# Editing a nanobody against a bacterial DUF192 protein

The target was a bacterial DUF192 domain-containing protein: MFKTMVVARLQKNNAVISDHVIQADTFGKRLKGLIGYKQLPPNHSILIKPCKSIHTFFMRFPIDVLFLSDQNDVIAMYKALQPYRITATVRKACAVLETNAGVIITHQISLRDQLRFEI

The starting nanobody, numbered sequentially along its chain: QVQLVESGGGLVQAGGSLRLSCAASGLTLSLYLLGWFRQAPGKEREFVAAISRSGETGYADSVKGRFTISRDNSKNTQYLQMNSLKPEDTAVYYCAAVDPYYFYSSEESAYWGQGTQVTVSS

Computed backbone of the complex, before any changes:
Amino acid sequence: MFKTMVVARLQKNNAVISDHVIQADTFGKRLKGLIGYKQLPPNHSILIKPCKSIHTFFMRFPIDVLFLSDQNDVIAMYKALQPYRITATVRKACAVLETNAGVIITHQISLRDQLRFEI
Amino acid sequence: QVQLVESGGGLVQAGGSLRLSCAASGLTLSLYLLGWFRQAPGKEREFVAAISRSGETGYADSVKGRFTISRDNSKNTQYLQMNSLKPEDTAVYYCAAVDPYYFYSSEESAYWGQGTQVTVSS
């Protein structure tokens, strides 16, 4: 049914930026259908792979967005992306990680930082 | 092969109305989330209106009550009815067809039209 949670860490300092990484095909679809939330559940994130662009149509809260290379380097990011937005297409992106707004600032995430995904 | 073409822009006096159309070819609009964005000179493109596949709508605060988005699936076309126009509505208006499942076979989340100019004189 549902798998053990996946953790996302920031390589430079081992900080856990999300302890419940959700594949978009399962929980991500349900979150888009659950319009009553004021944010993603705490410490949750949505990993979309492959992905080079996202939108926030009909979302009810802002999110932080990280575009990742095939080596999980952060190659573009959006802080507190508001509802009803469409990002640029990031041609080199292989995945996108969506988190609650504020995660980029809290963990001081910068371009070229690397993420690690663990079970 | 995919093409969205806007029409219906032009010059109008403040308080007037315009109806923008966006006709699609190469895709079936009923399968997409639809939207309108606008860009005034020297400003970033901003959201105007959206309509879901089921007909739920969303509007920017600046246009609520004045603008109405709609679609006609039989003509593969979406519309933006703009009433009570103000000079600050002056912009190039872009239609968009937005993939509801941005992680499937397409790596693009949206298709865009080329834009149509709307100018509202005082």

Every structure and effect on binding described here came from a prediction model and its scoring of the interface, not from measurement.

Trial 1. Ala50Gly + Glu107Arg was inferior to the starting design by the score. In the binder's CDR2, Ala50 had nestled against the target's Phe57, Phe58 and Tyr84, whereas glycine, with no methyl group, only grazed the two phenylalanines. In CDR3, arginine lost the contact Glu107 had made with the target's positively charged Lys52. Either loss could have been responsible.

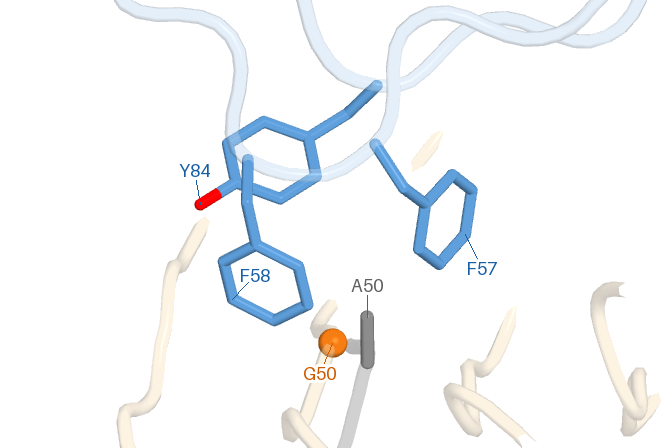
Ala50Gly beside the target's Phe57, Phe58 and Tyr84, with the old side chain gray, the new one orange and target residues blue. Throughout, dashed lines are the polar contacts of just the one model drawn; the discussion ignores those that don't recur across predictions.

Trial 2. Phe103Arg + Glu107Tyr scored about level with the current lead, still the starting design. Arginine gave up the phenyl ring's packing against the target's Asp25 and Lys29. Tyr107 traded the target's Lys52 for a backbone hydrogen bond to Thr89. Perhaps the changes offset each other, or the old contacts mattered little.

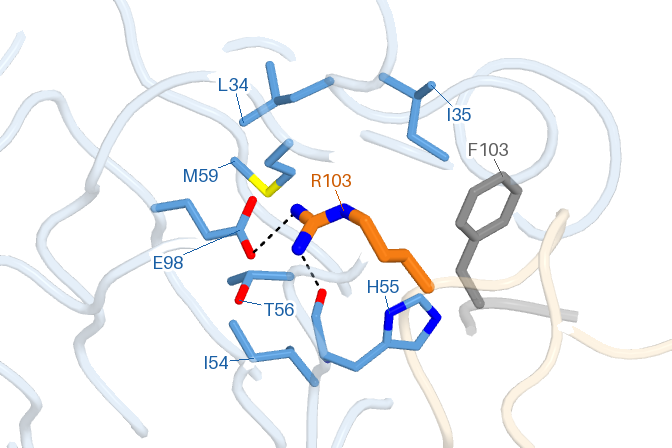
Phe103Arg near the target's Ile54, His55 and Glu98, with the old binder overlaid on the new pose.

Trial 3. Tyr102Arg + Ser109Val left the score essentially unchanged. The binder's Tyr102 had lain against the target's Lys32, Ile48 and Ile54, while arginine found no stable partner. Valine, lacking a hydroxyl, lost Ser109's hydrogen bond to the target's Ser53 but still touched that residue. The contacts did not explain why these losses cost so little.

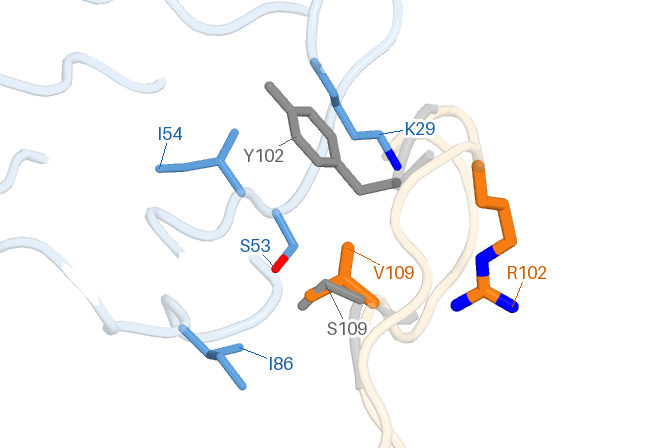
Tyr102Arg + Ser109Val with the target's Lys29, Ser53, Ile54 and Ile86, the old binder superimposed on the new pose.

Trial 4. Ala50Asp + Tyr102Phe was far inferior by the score. The model could not place the binder reliably, so there were no new contacts to read. Phenylalanine removed only a hydroxyl, making aspartate the likelier culprit: a charge would be costly to bury among the target's aromatic rings around Ala50.

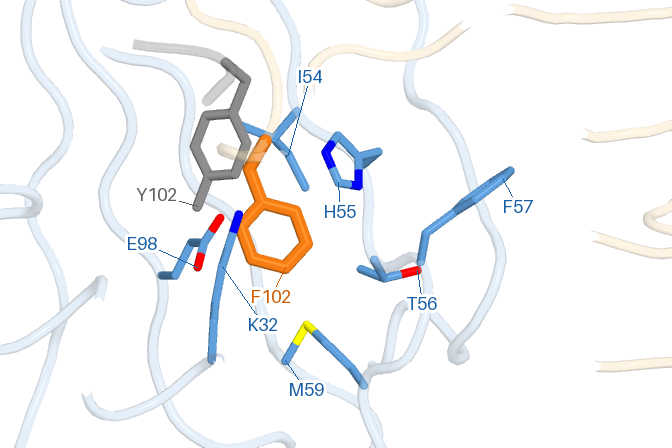
Tyr102Phe near the target's Lys32, Ile54 and His55, with the variant overlaid on the earlier design's pose.

Trial 5. With Tyr102Leu + Ser109Asp, the design was far inferior to the current lead, and its placement was again uncertain. Leucine removed an aromatic ring, while aspartate put a charge where the binder's serine had met the target's Ser53 and greasy Ile54. This trial alone could not separate the two effects.

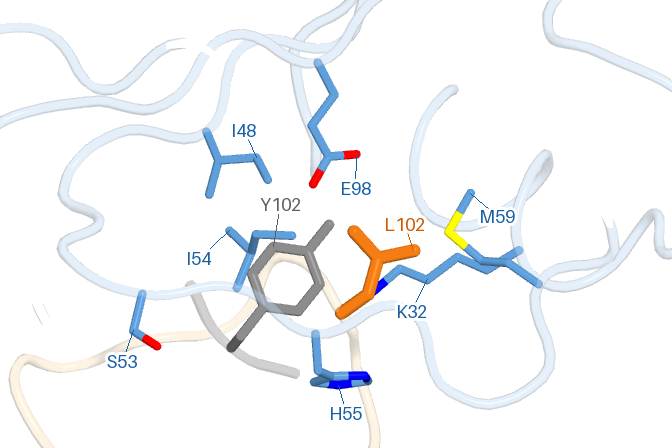
Tyr102Leu near the target's Lys32, Ile48 and Ile54, with the variant placed on the earlier design's pose.

Trial 6. Val98Trp + Ser109Asp also proved far inferior by the score, and gave no trustworthy complex. The binder's Val98 had fitted against the target's His55 and Phe57, where tryptophan may have been too bulky. Aspartate at 109 had now featured in two steep declines, which cast suspicion on it.

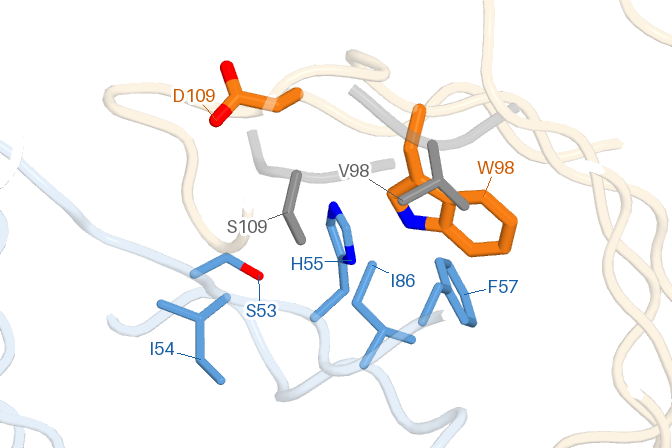
Val98Trp + Ser109Asp with the target's Ser53, Ile54, His55, Phe57 and Ile86.

Trial 7. Ile51Leu + Glu107Asp made no real difference to the score. At the binder's CDR2 position 51, both isomers merely brushed the target's Phe58. The shorter acid at 107 stayed against the target's Lys52 and added a backbone hydrogen bond to Thr89, with no evident benefit.

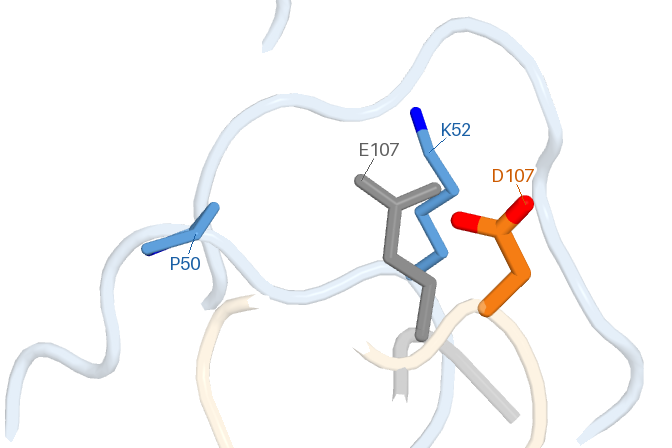
Glu107Asp beside the target's Pro50 and Lys52.

Trial 8. Tyr102Leu + Tyr104Lys came out roughly even with the current lead. Leucine kept the target's Ile54 and reached His55, though it lost Lys32 and Ile48. Lysine skimmed the target's Pro50, where Tyr104 had held no lasting contact. Leucine being tolerated here pointed further to Ser109Asp as the trouble in trial 5.

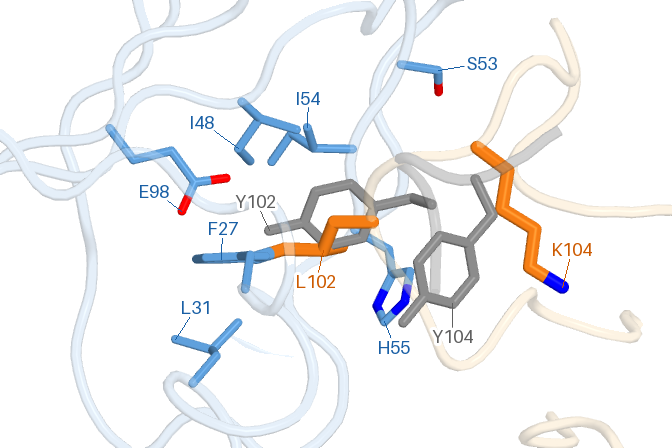
Tyr102Leu + Tyr104Lys with the target's Ile48, Ser53, Ile54 and His55.

Trial 9. Tyr104Ser + Ser109Val was inferior by the score. The previously unengaged position 104 now lightly touched the target's Cys51, Lys52 and Ser53, and Val109 lay along Ser53, Ile54 and His55 without serine's hydrogen bond. The binder's Tyr101 and Tyr102 gained contacts, but its Ala50 and Ser52 both left the target's Phe58. That loosening of CDR2 may have outweighed the gains.

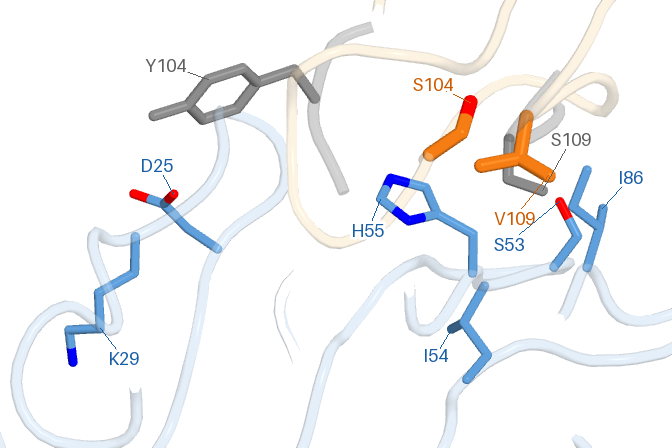
Tyr104Ser + Ser109Val with the target's Lys29, Ser53, Ile54 and His55.

Trial 10. Leu34Val + Ala50Leu gave a far inferior score and no dependable binding arrangement. The binder's Leu34, in CDR1, had hardly reached the target's Phe57, though it may have supported the nanobody's own fold. Leucine at 50 matched the hydrophobic surroundings but plausibly overfilled alanine's space.

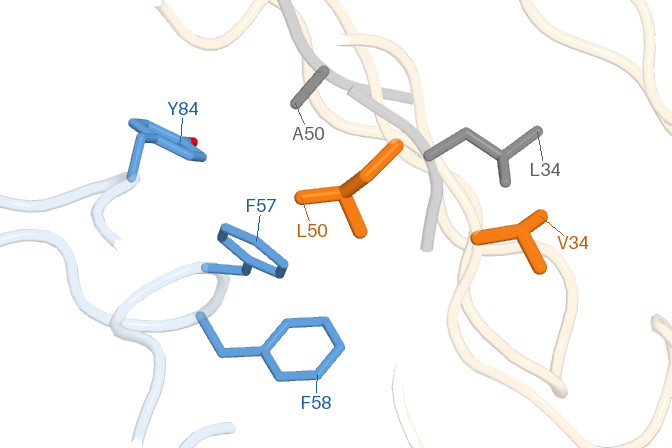
Leu34Val + Ala50Leu beside the target's Phe57, Phe58 and Tyr84.

Trial 11. Ala50Ser + Ser109Thr was far inferior by the score, leaving the pose unresolved. Threonine kept a hydroxyl and added a branch beside the target's Ser53, while serine brought a polar group into the aromatic patch. Every replacement for Ala50 had now accompanied a decline, suggesting a need for something small and nonpolar, although none was tested alone.

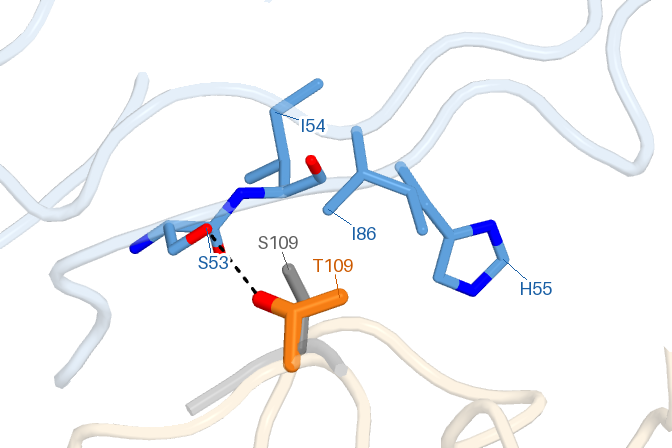
Ser109Thr near the target's Ser53, Ile54, His55 and Ile86.

Trial 12. Leu33Ile + Tyr104Gln was on a par with the current lead. In CDR1, isoleucine preserved leucine's packing against the target's Phe57, and glutamine at 104 was as unengaged as tyrosine had been. The binder's Val98 picked up the target's Ile86, to little apparent effect.

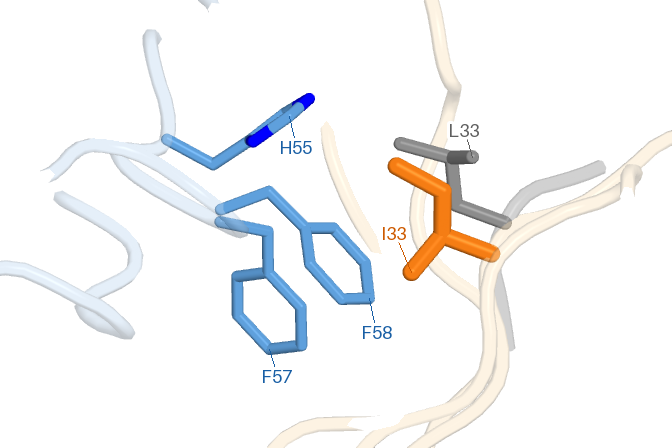
Leu33Ile beside the target's His55, Phe57 and Phe58.

Trial 13. Tyr102Arg + Tyr104Ser was superior by the score and became the current lead. Arginine left tyrosine's old partners to form a salt bridge with the target's Glu98, pack against His55 and Met59, and hydrogen-bond to the His55 backbone. Ser104 paired backbone to backbone with the target's Lys52 and Ser53, where tyrosine had made no firm contact. Meanwhile, the binder's Glu107 lost its contact with Lys52, and Ser109 its bond to Ser53. Neither edit had brought a gain alongside Ser109Val, so they may have worked together to reseat CDR3, or valine may have masked their benefit.

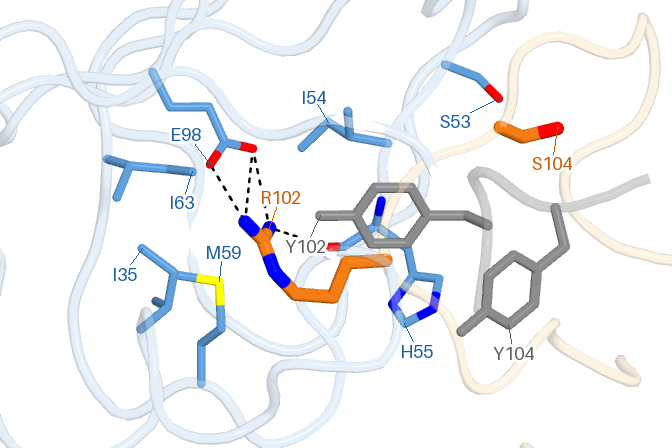
Tyr102Arg + Tyr104Ser with the target's Ser53, His55, Met59 and Glu98, the old binder overlaid on the new pose.

Trial 14. Tyr101Phe + Phe103Tyr, built on that design, scored as superior and took over as the current lead. Without its hydroxyl, the ring at 101 extended its packing from the target's Arg30 to Phe27 and Leu31, hydrophobic neighbors on the same helix. Phe103 had rested only on the target's Ile48. Tyrosine also reached Cys51, Ile54, Val96 and the stretch from Lys29 to Gly33, hydrogen-bonding to Glu98 and pairing backbones with Arg30. Its hydroxyl plausibly anchored the ring beside the acid, although the gain could not be divided between the edits.

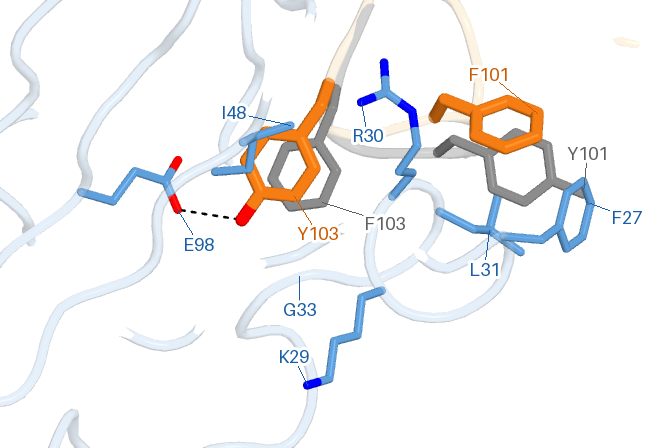
Tyr101Phe + Phe103Tyr with the target's Phe27, Arg30, Leu31, Ile48 and Glu98.

Trial 15. Arg53Tyr + Ser105Val was superior to the current lead by the score, and both edits were kept. In CDR2, tyrosine just reached the target's Leu31, where arginine had had no regular partner. In CDR3, valine kept serine's contact with the target's Pro50, offering that nonpolar ring a greasier surface. The binder's Leu33 also gained the target's Phe58, and Glu107 gained Arg91. The direct changes were modest, so better overall seating may have contributed.

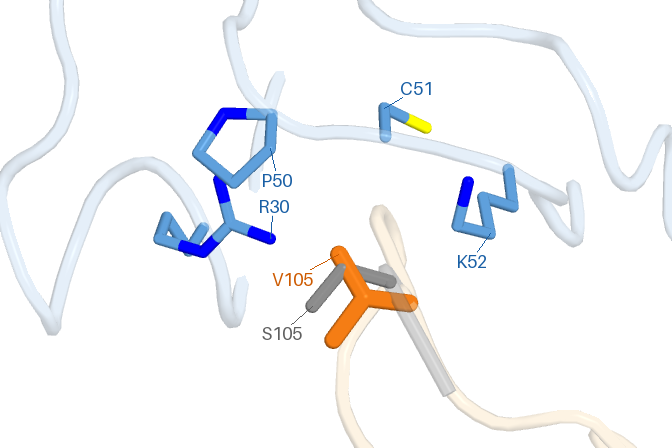
Ser105Val near the target's Arg30, Pro50, Cys51 and Lys52.

The best design carried Arg53Tyr + Tyr101Phe + Tyr102Arg + Phe103Tyr + Tyr104Ser + Ser105Val. It was far superior to the start by the score, with a confidently predicted interface.

Its sequence was: QVQLVESGGGLVQAGGSLRLSCAASGLTLSLYLLGWFRQAPGKEREFVAAISYSGETGYADSVKGRFTISRDNSKNTQYLQMNSLKPEDTAVYYCAAVDPFRYSVSEESAYWGQGTQVTVSS

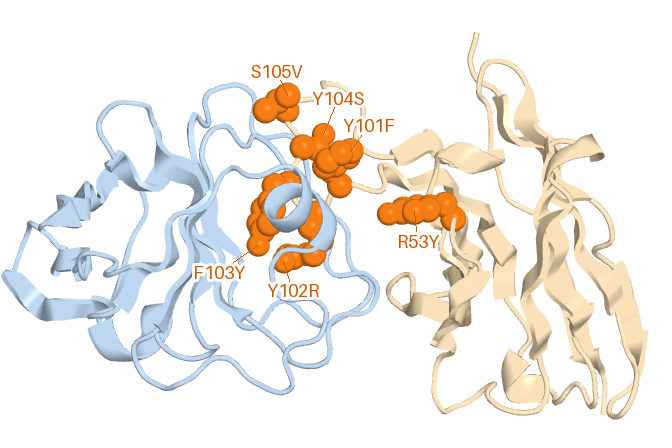
The final complex, with the target pale blue, the binder pale orange and side chains that differ from the start as orange spheres.

For this target, the predictions favored covering two regions. The first was the target's hydrophobic patch of Phe57, Phe58, Tyr84 and Ile86. The binder met it with small Ala50, aliphatic residues at 33 and 98, and the framework aromatics Phe37, Phe47 and Trp112.

The second lay around the target's Phe27–Lys32 helix, Pro50–His55 loop and Glu98. There, the predictions favored a CDR3 with a nonpolar ring at 101, arginine at 102 and tyrosine at 103 both engaging Glu98, and small serine at 104 lying backbone to backbone with the loop. Valine at 105 suited the target's Pro50, and Glu107 formed a salt bridge with Arg91, though position 107 tolerated other residues.

The predictions argued against replacing the binder's Ala50 or putting aspartate at 109, and less clearly against bulk at 98 or valine at 109. Because edits always came in pairs, these preferences were better supported as combinations than as single substitutions.